Designing a minibinder against a VapC family toxin

The target is a VapC family toxin from a type II toxin-antitoxin system of Actinomycetes. Its site combines hydrophobic strand and helix residues with loops that carry charged side chains.

Target sequence: MIVIADTGGIVAAMDPGEPQHDEFRETLESARLAVVTPLVIAEVHYLLSAAGEHLAASDFLENVTDGFFEVADPRPEDYGTARSLIKKYEGKMERKRRKPGSLDLADAMNVVVAGSLGTNLVVATDQDYRVVHPLSGHDHFAILPADGSRA

Starting minibinder, 80 residues: MSGEEAHREFVRVARELARELLRAGAPDSRIKEELYLLLFEMFRENPEAVKEYVRKHGISPFRFATEIVNDVLAEVKAEQ

Predicted structure:
């Protein structure tokens, strides 16, 4: 199976202090292909560094260098599709108390890349994937590891 | 094996798989997924040939796989 590695999923897999750390790590390790976008790479490294997890941030870049992840190569037109997704879902993420949330660019690009790969599998902590629809023709994303017992 | 020889072999093997999956009635999403899995496995088995090809053509390994998937899928669908 091909999985798209979301920022939250990777942070959980890299930080032993995170809830379900072992489940996230196992999910990524068991995938035949784990795909990460450059946007997610930058975000993961920033978040781990900001949390003072400098060894985890360095280990993550080593994992990317060693080929544990395949790095997606979004083209300019993929950003156009992501822009359309952001517009389509503007105000649809009702997880926030102050105002409805929006689909961020990293998440939108994950949706675009998943569609091009023919997968609906995302390794994530973010519930926005419950609201957004895959471009691959699947009805819904499967959010791993949470959905893994029924995937 | 040179980068160009590897490209021809990758296309040949991908085409055969795509034909098999189309004959079996697999949807496009499954065919794409299986082709990417096959291609990245072959890339891992032939790292120097892949590096040669992608460097010469100014692309990434991910773009290399995407171009093969798109071309192969279009070709085998046109054969029907």
């Amino acid at each position: 199976m091909i999985v798209i590695a979301d920022t939250g999923g990777i942070v959980a897999a890299m930080d032993p202090g995170e809830p379900q750390h072992d489940e996230f790590r196992e999910t990524l390790e068991s995938a035949r292909l784990a795909v990460v976008t450059p946007l997610v790479i930058a975000e993961v490294h920033y978040l781990l560094s900001a949390a003072g997890e400098h060894l985890a941030a360095s280990d993550f870049l080593e994992n990317v260098t060693d080929g544990f992840f395949e790095v997606a190569d979004p083209r300019p037109e993929d950003y156009g599709t992501a822009r359309s997704l952001i517009k389509k879902y503007e105000g649809k993420m009702e997880r926030k108390r102050r105002k409805p949330g929006s689909l961020d660019l990293a998440d939108a690009m994950n949706v675009v890349v998943a569609g091009s790969l023919g997968t609906n599998l995302v390794v994530a902590t973010d519930q926005d994937y419950r609201v957004v629809h895959p471009l691959s023709g699947h009805d819904h994303f499967a959010i791993l590891p949470a959905d893994g017992s029924r995937a | 094996m040179s980068g160009e020889e590897a490209h021809r072999e990758f296309v040949r093997v991908a085409r055969e798989l795509a034909r098999e999956l189309l004959r079996a009635g697999a949807p496009d999403s499954r065919i794409k997924e299986e082709l990417y899995l096959l291609l990245f496995e072959m890339f891992r088995e032939n790292p120097e040939a892949v590096k040669e090809y992608v460097r010469k053509h100014g692309i990434s390994p991910f773009r290399f796989a995407t171009e093969i998937v798109n071309d192969v899928l279009a070709e085998v669908k046109a054969e029907q």

All structures and outcomes here are computed predictions, and none has been confirmed by experiment.

Binder helix 2 initially lies against target I2, R32, L33, E70, L117 and G118. Helix 4 and the loop before it meet target V35, V71 to D73, R75 and L117. Each trial mutates the current lead, at first the starting design, and is compared with it.

Trial 1. E33L changes a helix 2 glutamate that contacts target I2 and shares a backbone hydrogen bond with L117. S60R replaces a loop serine hydrogen-bonded to target D73. The pair leaves a much weaker predicted binder. No reliable pose emerges, so the cause stays open, and both mutations are dropped.

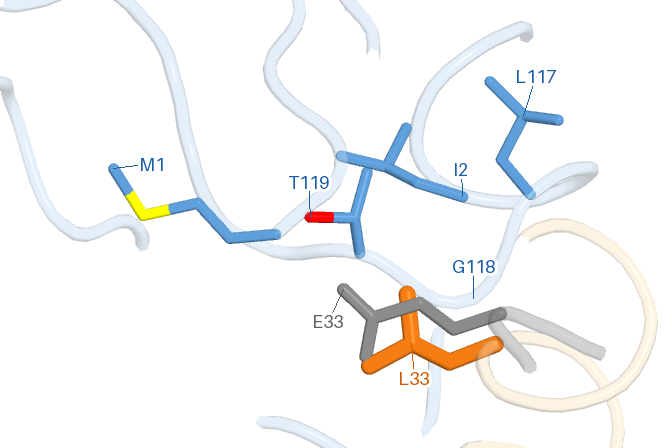
E33L near target I2, L117 and G118, with the old side chain gray, the new one orange and target residues blue. Only one of the repeated predictions is pictured each time, with dashes for its possible hydrogen bonds; the discussion ignores those that don't recur across predictions.

Trial 2. S60A removes the hydroxyl that bonds to target D73, while F62I replaces a helix 4 ring resting on target V35, V71, A72, D73 and L117. According to the structural model, these mutations decrease binding. A60 only grazes D73, I62 contacts V35, E70 and A72, and binder E33 loses its backbone bond. Lost hydrogen bonds and the shorter reach of isoleucine may both contribute.

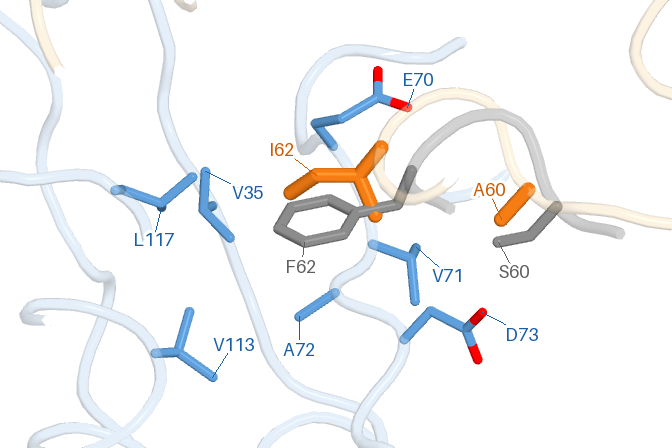
F62I and S60A with target V35, E70 to D73 and L117.

Trial 3. L37H and F40V alter helix 2, where L37 lies against target I2 and R32, and F40 against target L33 and E70. With both installed, the binder is expected to prove far inferior. It can no longer be placed with confidence, perhaps because a polar histidine and a small valine cover this largely hydrophobic patch poorly.

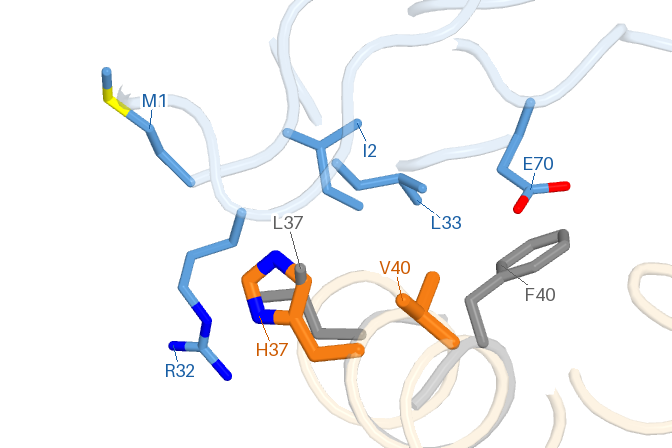
F40V and L37H, laid onto the earlier design's pose, with target I2, R32, L33 and E70.

Trial 4. E33M replaces the glutamate touching target I2 and L117, and E41Y replaces a helix 2 glutamate that brushes target R32. Incorporating them is predicted to reduce affinity sharply. M33 keeps I2 but loses the backbone bond, and Y41 finds no lasting partner. The helix may have shifted, and a new salt bridge from binder R44 to target E70 does not compensate.

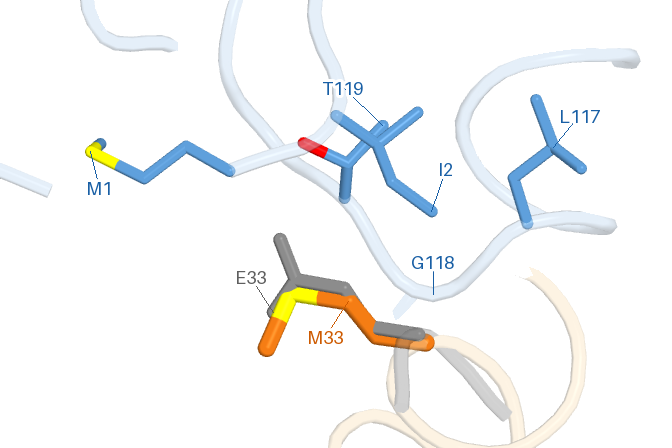
E33M beside target I2, L117 and G118.

Trial 5. K32R and Y36R put arginines on helix 2, where K32 skims target G115 to G118 and Y36 rests on L117. The modelled binder may well bind far less avidly. Its pose is uncertain; a charge facing the target leucine is a plausible cause, though neither mutation is isolated.

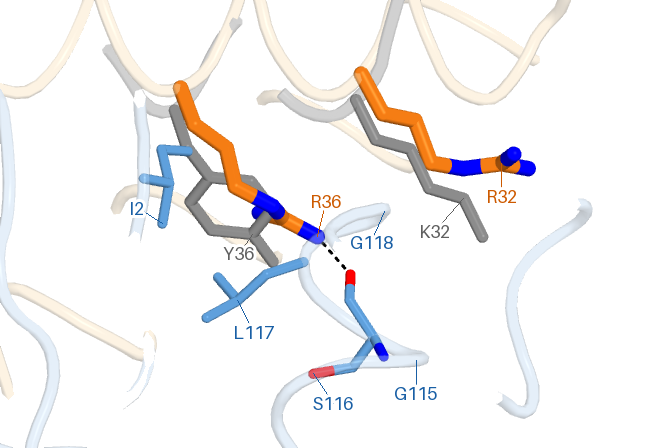
Y36R and K32R with target I2 and G115 to G118.

Trial 6. E41D shortens the acid that brushes target R32, and F62M puts a flexible chain in place of the ring on target V35, V71 to D73 and L117. This variant gains predicted affinity and becomes the current lead. D41 forms a salt bridge with R32, M62 retains V35, V71 and A72, and binder R63 now packs against target D73. The shorter acid may position its charge better, although the credit cannot be divided.

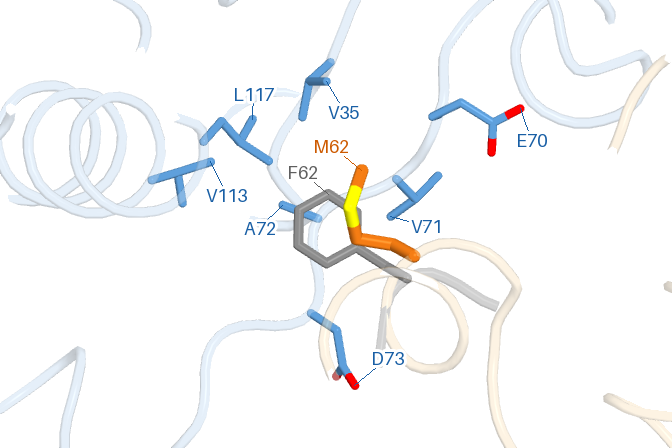
F62M among target V35, V71, A72, D73 and L117.

Trial 7. K32R changes the lysine skimming target G115 to G118, and P61K replaces a helix 4 proline that scarcely reaches target E70. Together they leave a stronger predicted binder, which becomes the current lead. Binder R32 hydrogen-bonds to the backbone of target S116, and K61 forms a salt bridge with E70. Target D73 also regains a hydrogen bond from S60 and packing from position 62. Turning glancing contacts into polar pairs probably helps, and the presence of K32R here points to Y36R as the likelier problem in trial 5.

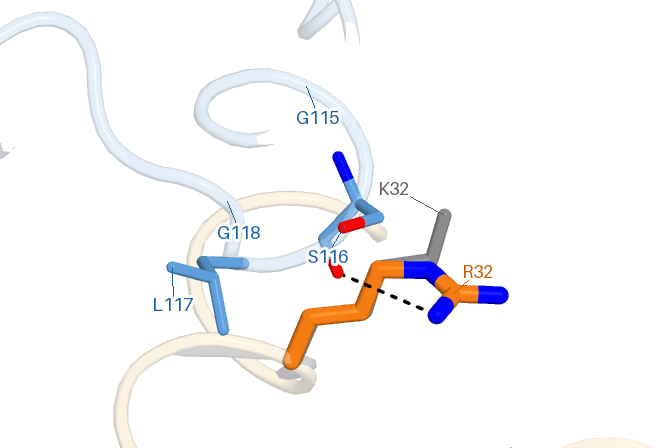
K32R beside target G115, S116, L117 and G118.

Trial 8. F40A removes the ring on target L33 and E70, and K61S removes the lysine paired with E70. According to the structural model, this greatly decreases binding. A40 has no stable contact, S61 hardly reaches E70, and binder M62 slips off target D73. Both new side chains seem too short to span the gap.

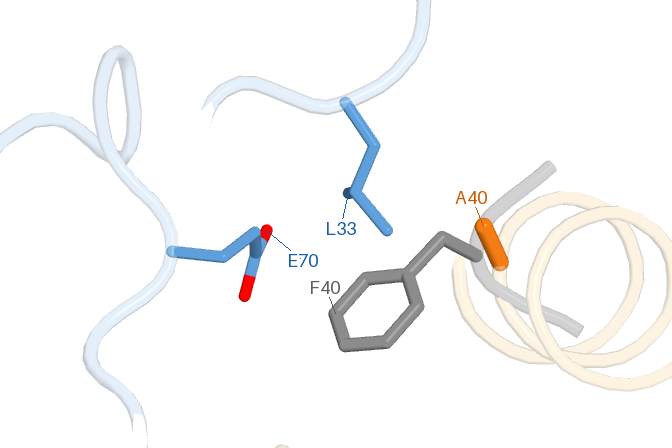
F40A with target L33 and E70.

Trial 9. P27S changes a loop proline with no regular target contact. S29A changes a helix 2 serine that touches target G118 and S136 and bonds to the S136 backbone. With these installed, the binder is expected to prove roughly equivalent, and the current lead stays. S27 remains unengaged and A29 keeps the packing, suggesting that the hydrogen bond adds little.

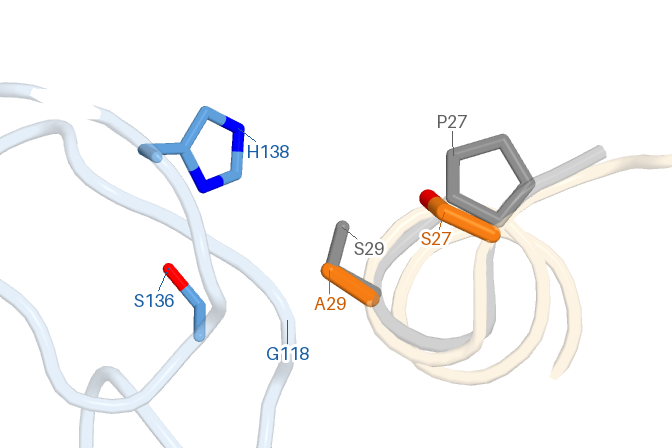
S29A and P27S with target G118, S136 and H138.

Trial 10. F40S puts a small polar residue in place of the ring on target L33 and E70, while D41E lengthens the acid paired with target R32. Incorporating both is predicted to reduce affinity severely, and no dependable pose results. Earlier leads accommodate E41, so losing the ring is the likelier main cause.

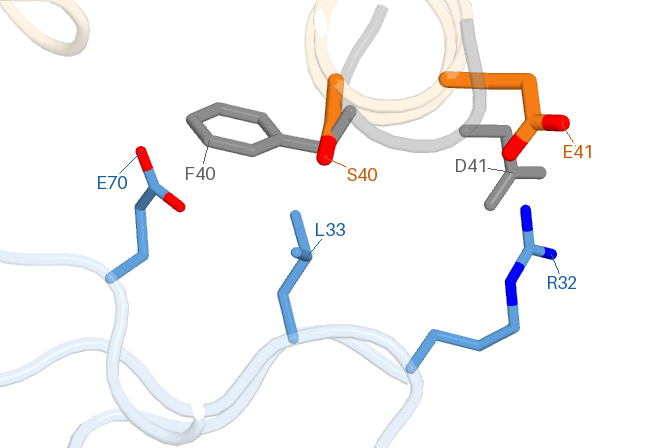
F40S and D41E with target R32, L33 and E70.

Trial 11. E33S shortens the residue touching target I2, L117 and G118, and Y36A removes the ring on L117. In the prediction, the binder may well bind much as before, so neither is kept. S33 preserves the backbone bond and G118 contact, while A36 only grazes I2 and L117. Binder R32 trades its bond to target S116 for packing on G118, and M62 gains target E70. Neither original side chain appears essential, though these adjustments may mask a cost.

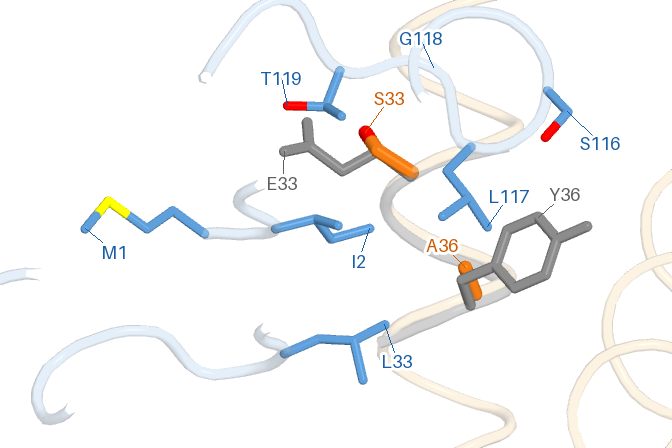
E33S and Y36A with target I2, S116, L117 and G118.

Trial 12. L37V shortens the leucine on target I2 and R32. R63M replaces a helix 4 arginine that holds target D73 by packing, a salt bridge and a bond to its backbone, while lying against the like-charged R75. This variant loses predicted affinity. V37 reaches only I2, and M63 merely rests on D73. Any relief of repulsion is apparently outweighed by the lost contacts.

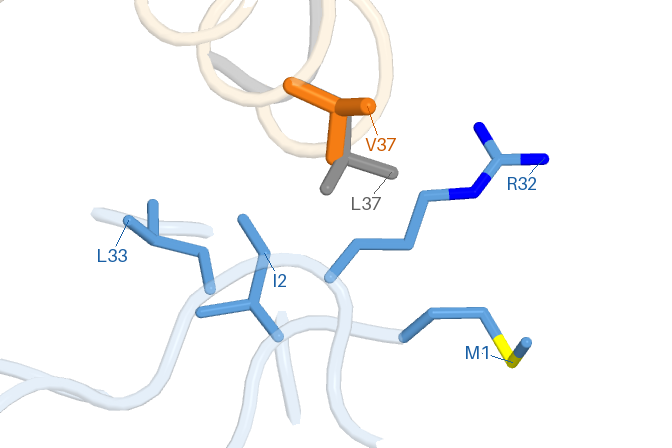
L37V with target M1, I2, R32 and L33.

Trial 13. S29A removes the hydroxyl bonded to target S136, and E33S trims the glutamate on target I2, L117 and G118. They leave an about equally good predicted binder, and the current lead stands. A29 still touches G118 and S136, and S33 loses I2 but keeps G118 and the L117 bond. That bond uses only main-chain atoms, which may explain why serine suffices.

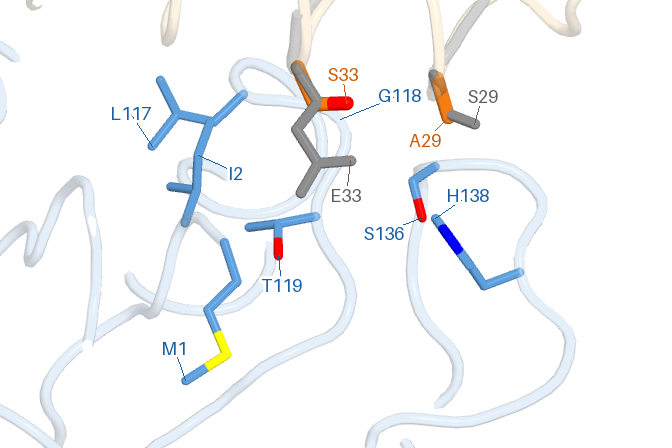
E33S and S29A with target I2, L117, G118 and S136.

Trial 14. D28E lengthens a helix 2 acid with no steady partner, and M62F restores the ring where methionine contacts target V35 and V71 to D73. According to the structural model, binding is essentially unaffected, and neither is carried forward. E28 stays unengaged, F62 exchanges D73 for target L117, and binder R63 loses its packing on D73. Either hydrophobic residue seems to suit position 62, hinting that E41D matters more in trial 6.

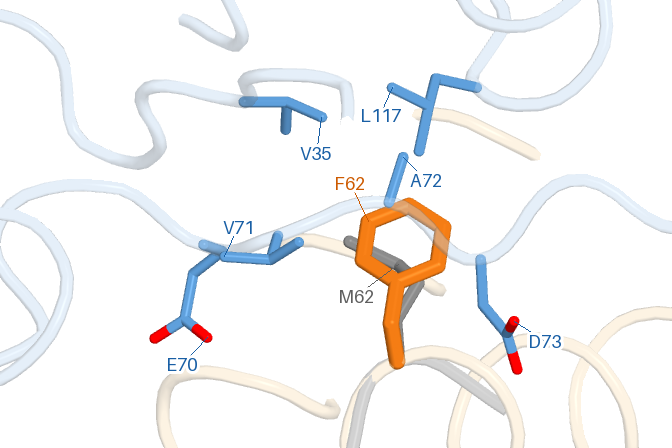
M62F among target V35, V71, A72, D73 and L117.

Trial 15. Y36H changes the ring on target L117, and F40I replaces the one on target L33 and E70. With both installed, the binder is expected to prove inferior. H36 keeps L117, but I40 holds only L33. Binder R32 loses its bond to target S116, and M62 leaves V35 and D73 for E70. New contacts, including a salt bridge from binder E67 to target R75, do not make up the difference. The branched isoleucine may change how the binder sits.

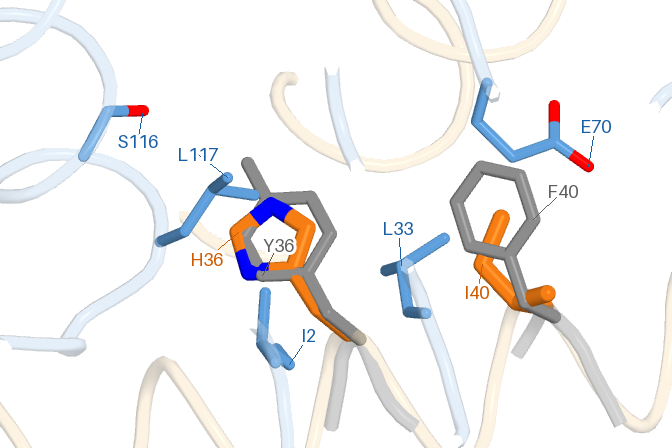
Y36H and F40I with target L33, E70 and L117.

Trial 16. S60N and R63Y replace the serine and arginine that hydrogen-bond to target D73. Incorporating them is predicted to reduce affinity greatly. N60 bonds instead to the backbone of target V71, and Y63 touches only R75. Binder M62 loses D73 and gains target L33, while binder R44 approaches the like-charged target R32. Releasing D73 is the likely cost.

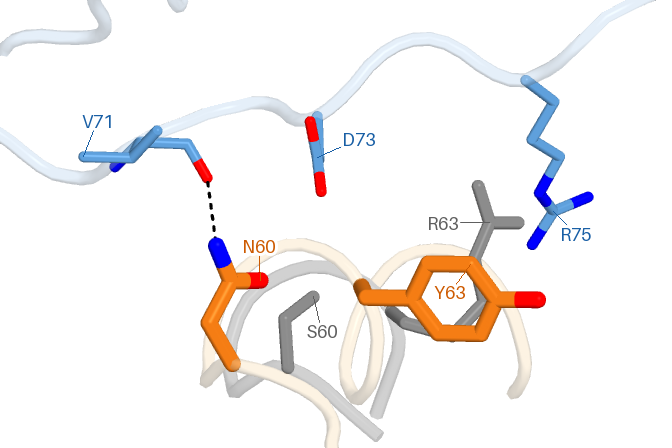
R63Y and S60N with target V71, D73 and R75.

Trial 17. F40W enlarges the ring on target L33 and E70, and S60K replaces the serine bonded to target D73. The modelled binder may well bind less avidly. Yet W40 keeps both partners and adds a hydrogen bond to E70, and K60 forms a salt bridge with D73. Apart from binder M62 losing D73, the contacts do not explain the result.

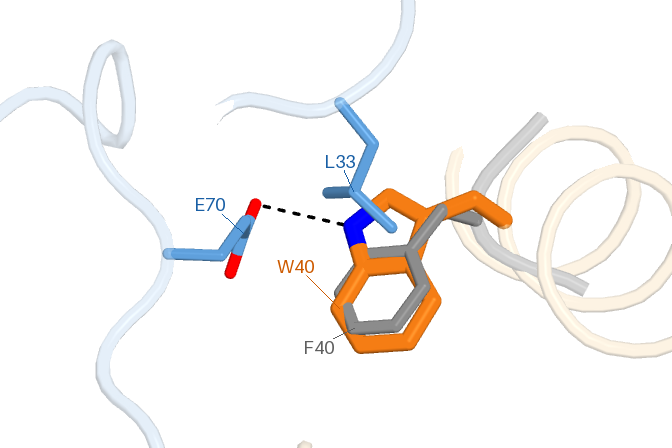
F40W with target L33 and E70.

The best design is the lead from trial 7, carrying K32R, E41D, P61K and F62M. It is predicted to bind far better than the starting design, with a confidently modelled interface.

Final sequence: MSGEEAHREFVRVARELARELLRAGAPDSRIREELYLLLFDMFRENPEAVKEYVRKHGISKMRFATEIVNDVLAEVKAEQ

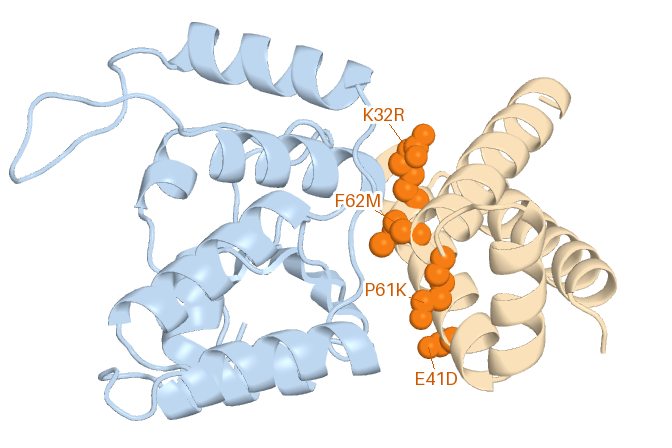
The final complex, with the target pale blue, the binder pale orange and side chains that differ from the start as orange spheres.

Against this target, the predictions favor hydrophobic packing bordered by matched charges. The packing comes from binder L37 on target I2 and R32, F40 on target L33 and E70, and methionine or phenylalanine at 62 on target V35, V71 and A72. Around these, they favor aspartate at 41 for target R32, lysine at 61 for target E70, arginine at 32 near target S116, and serine at 60 with arginine at 63 for target D73. Binder positions 29, 33 and 36 accept small residues, in variants that keep the backbone bond to target L117.

The predictions disfavor designs that shrink or enlarge binder F40, replace L37, S60 or R63, or place leucine or methionine at 33, arginine at 36 or isoleucine at 62. Because the mutations come in pairs, each of these single-position preferences remains an inference.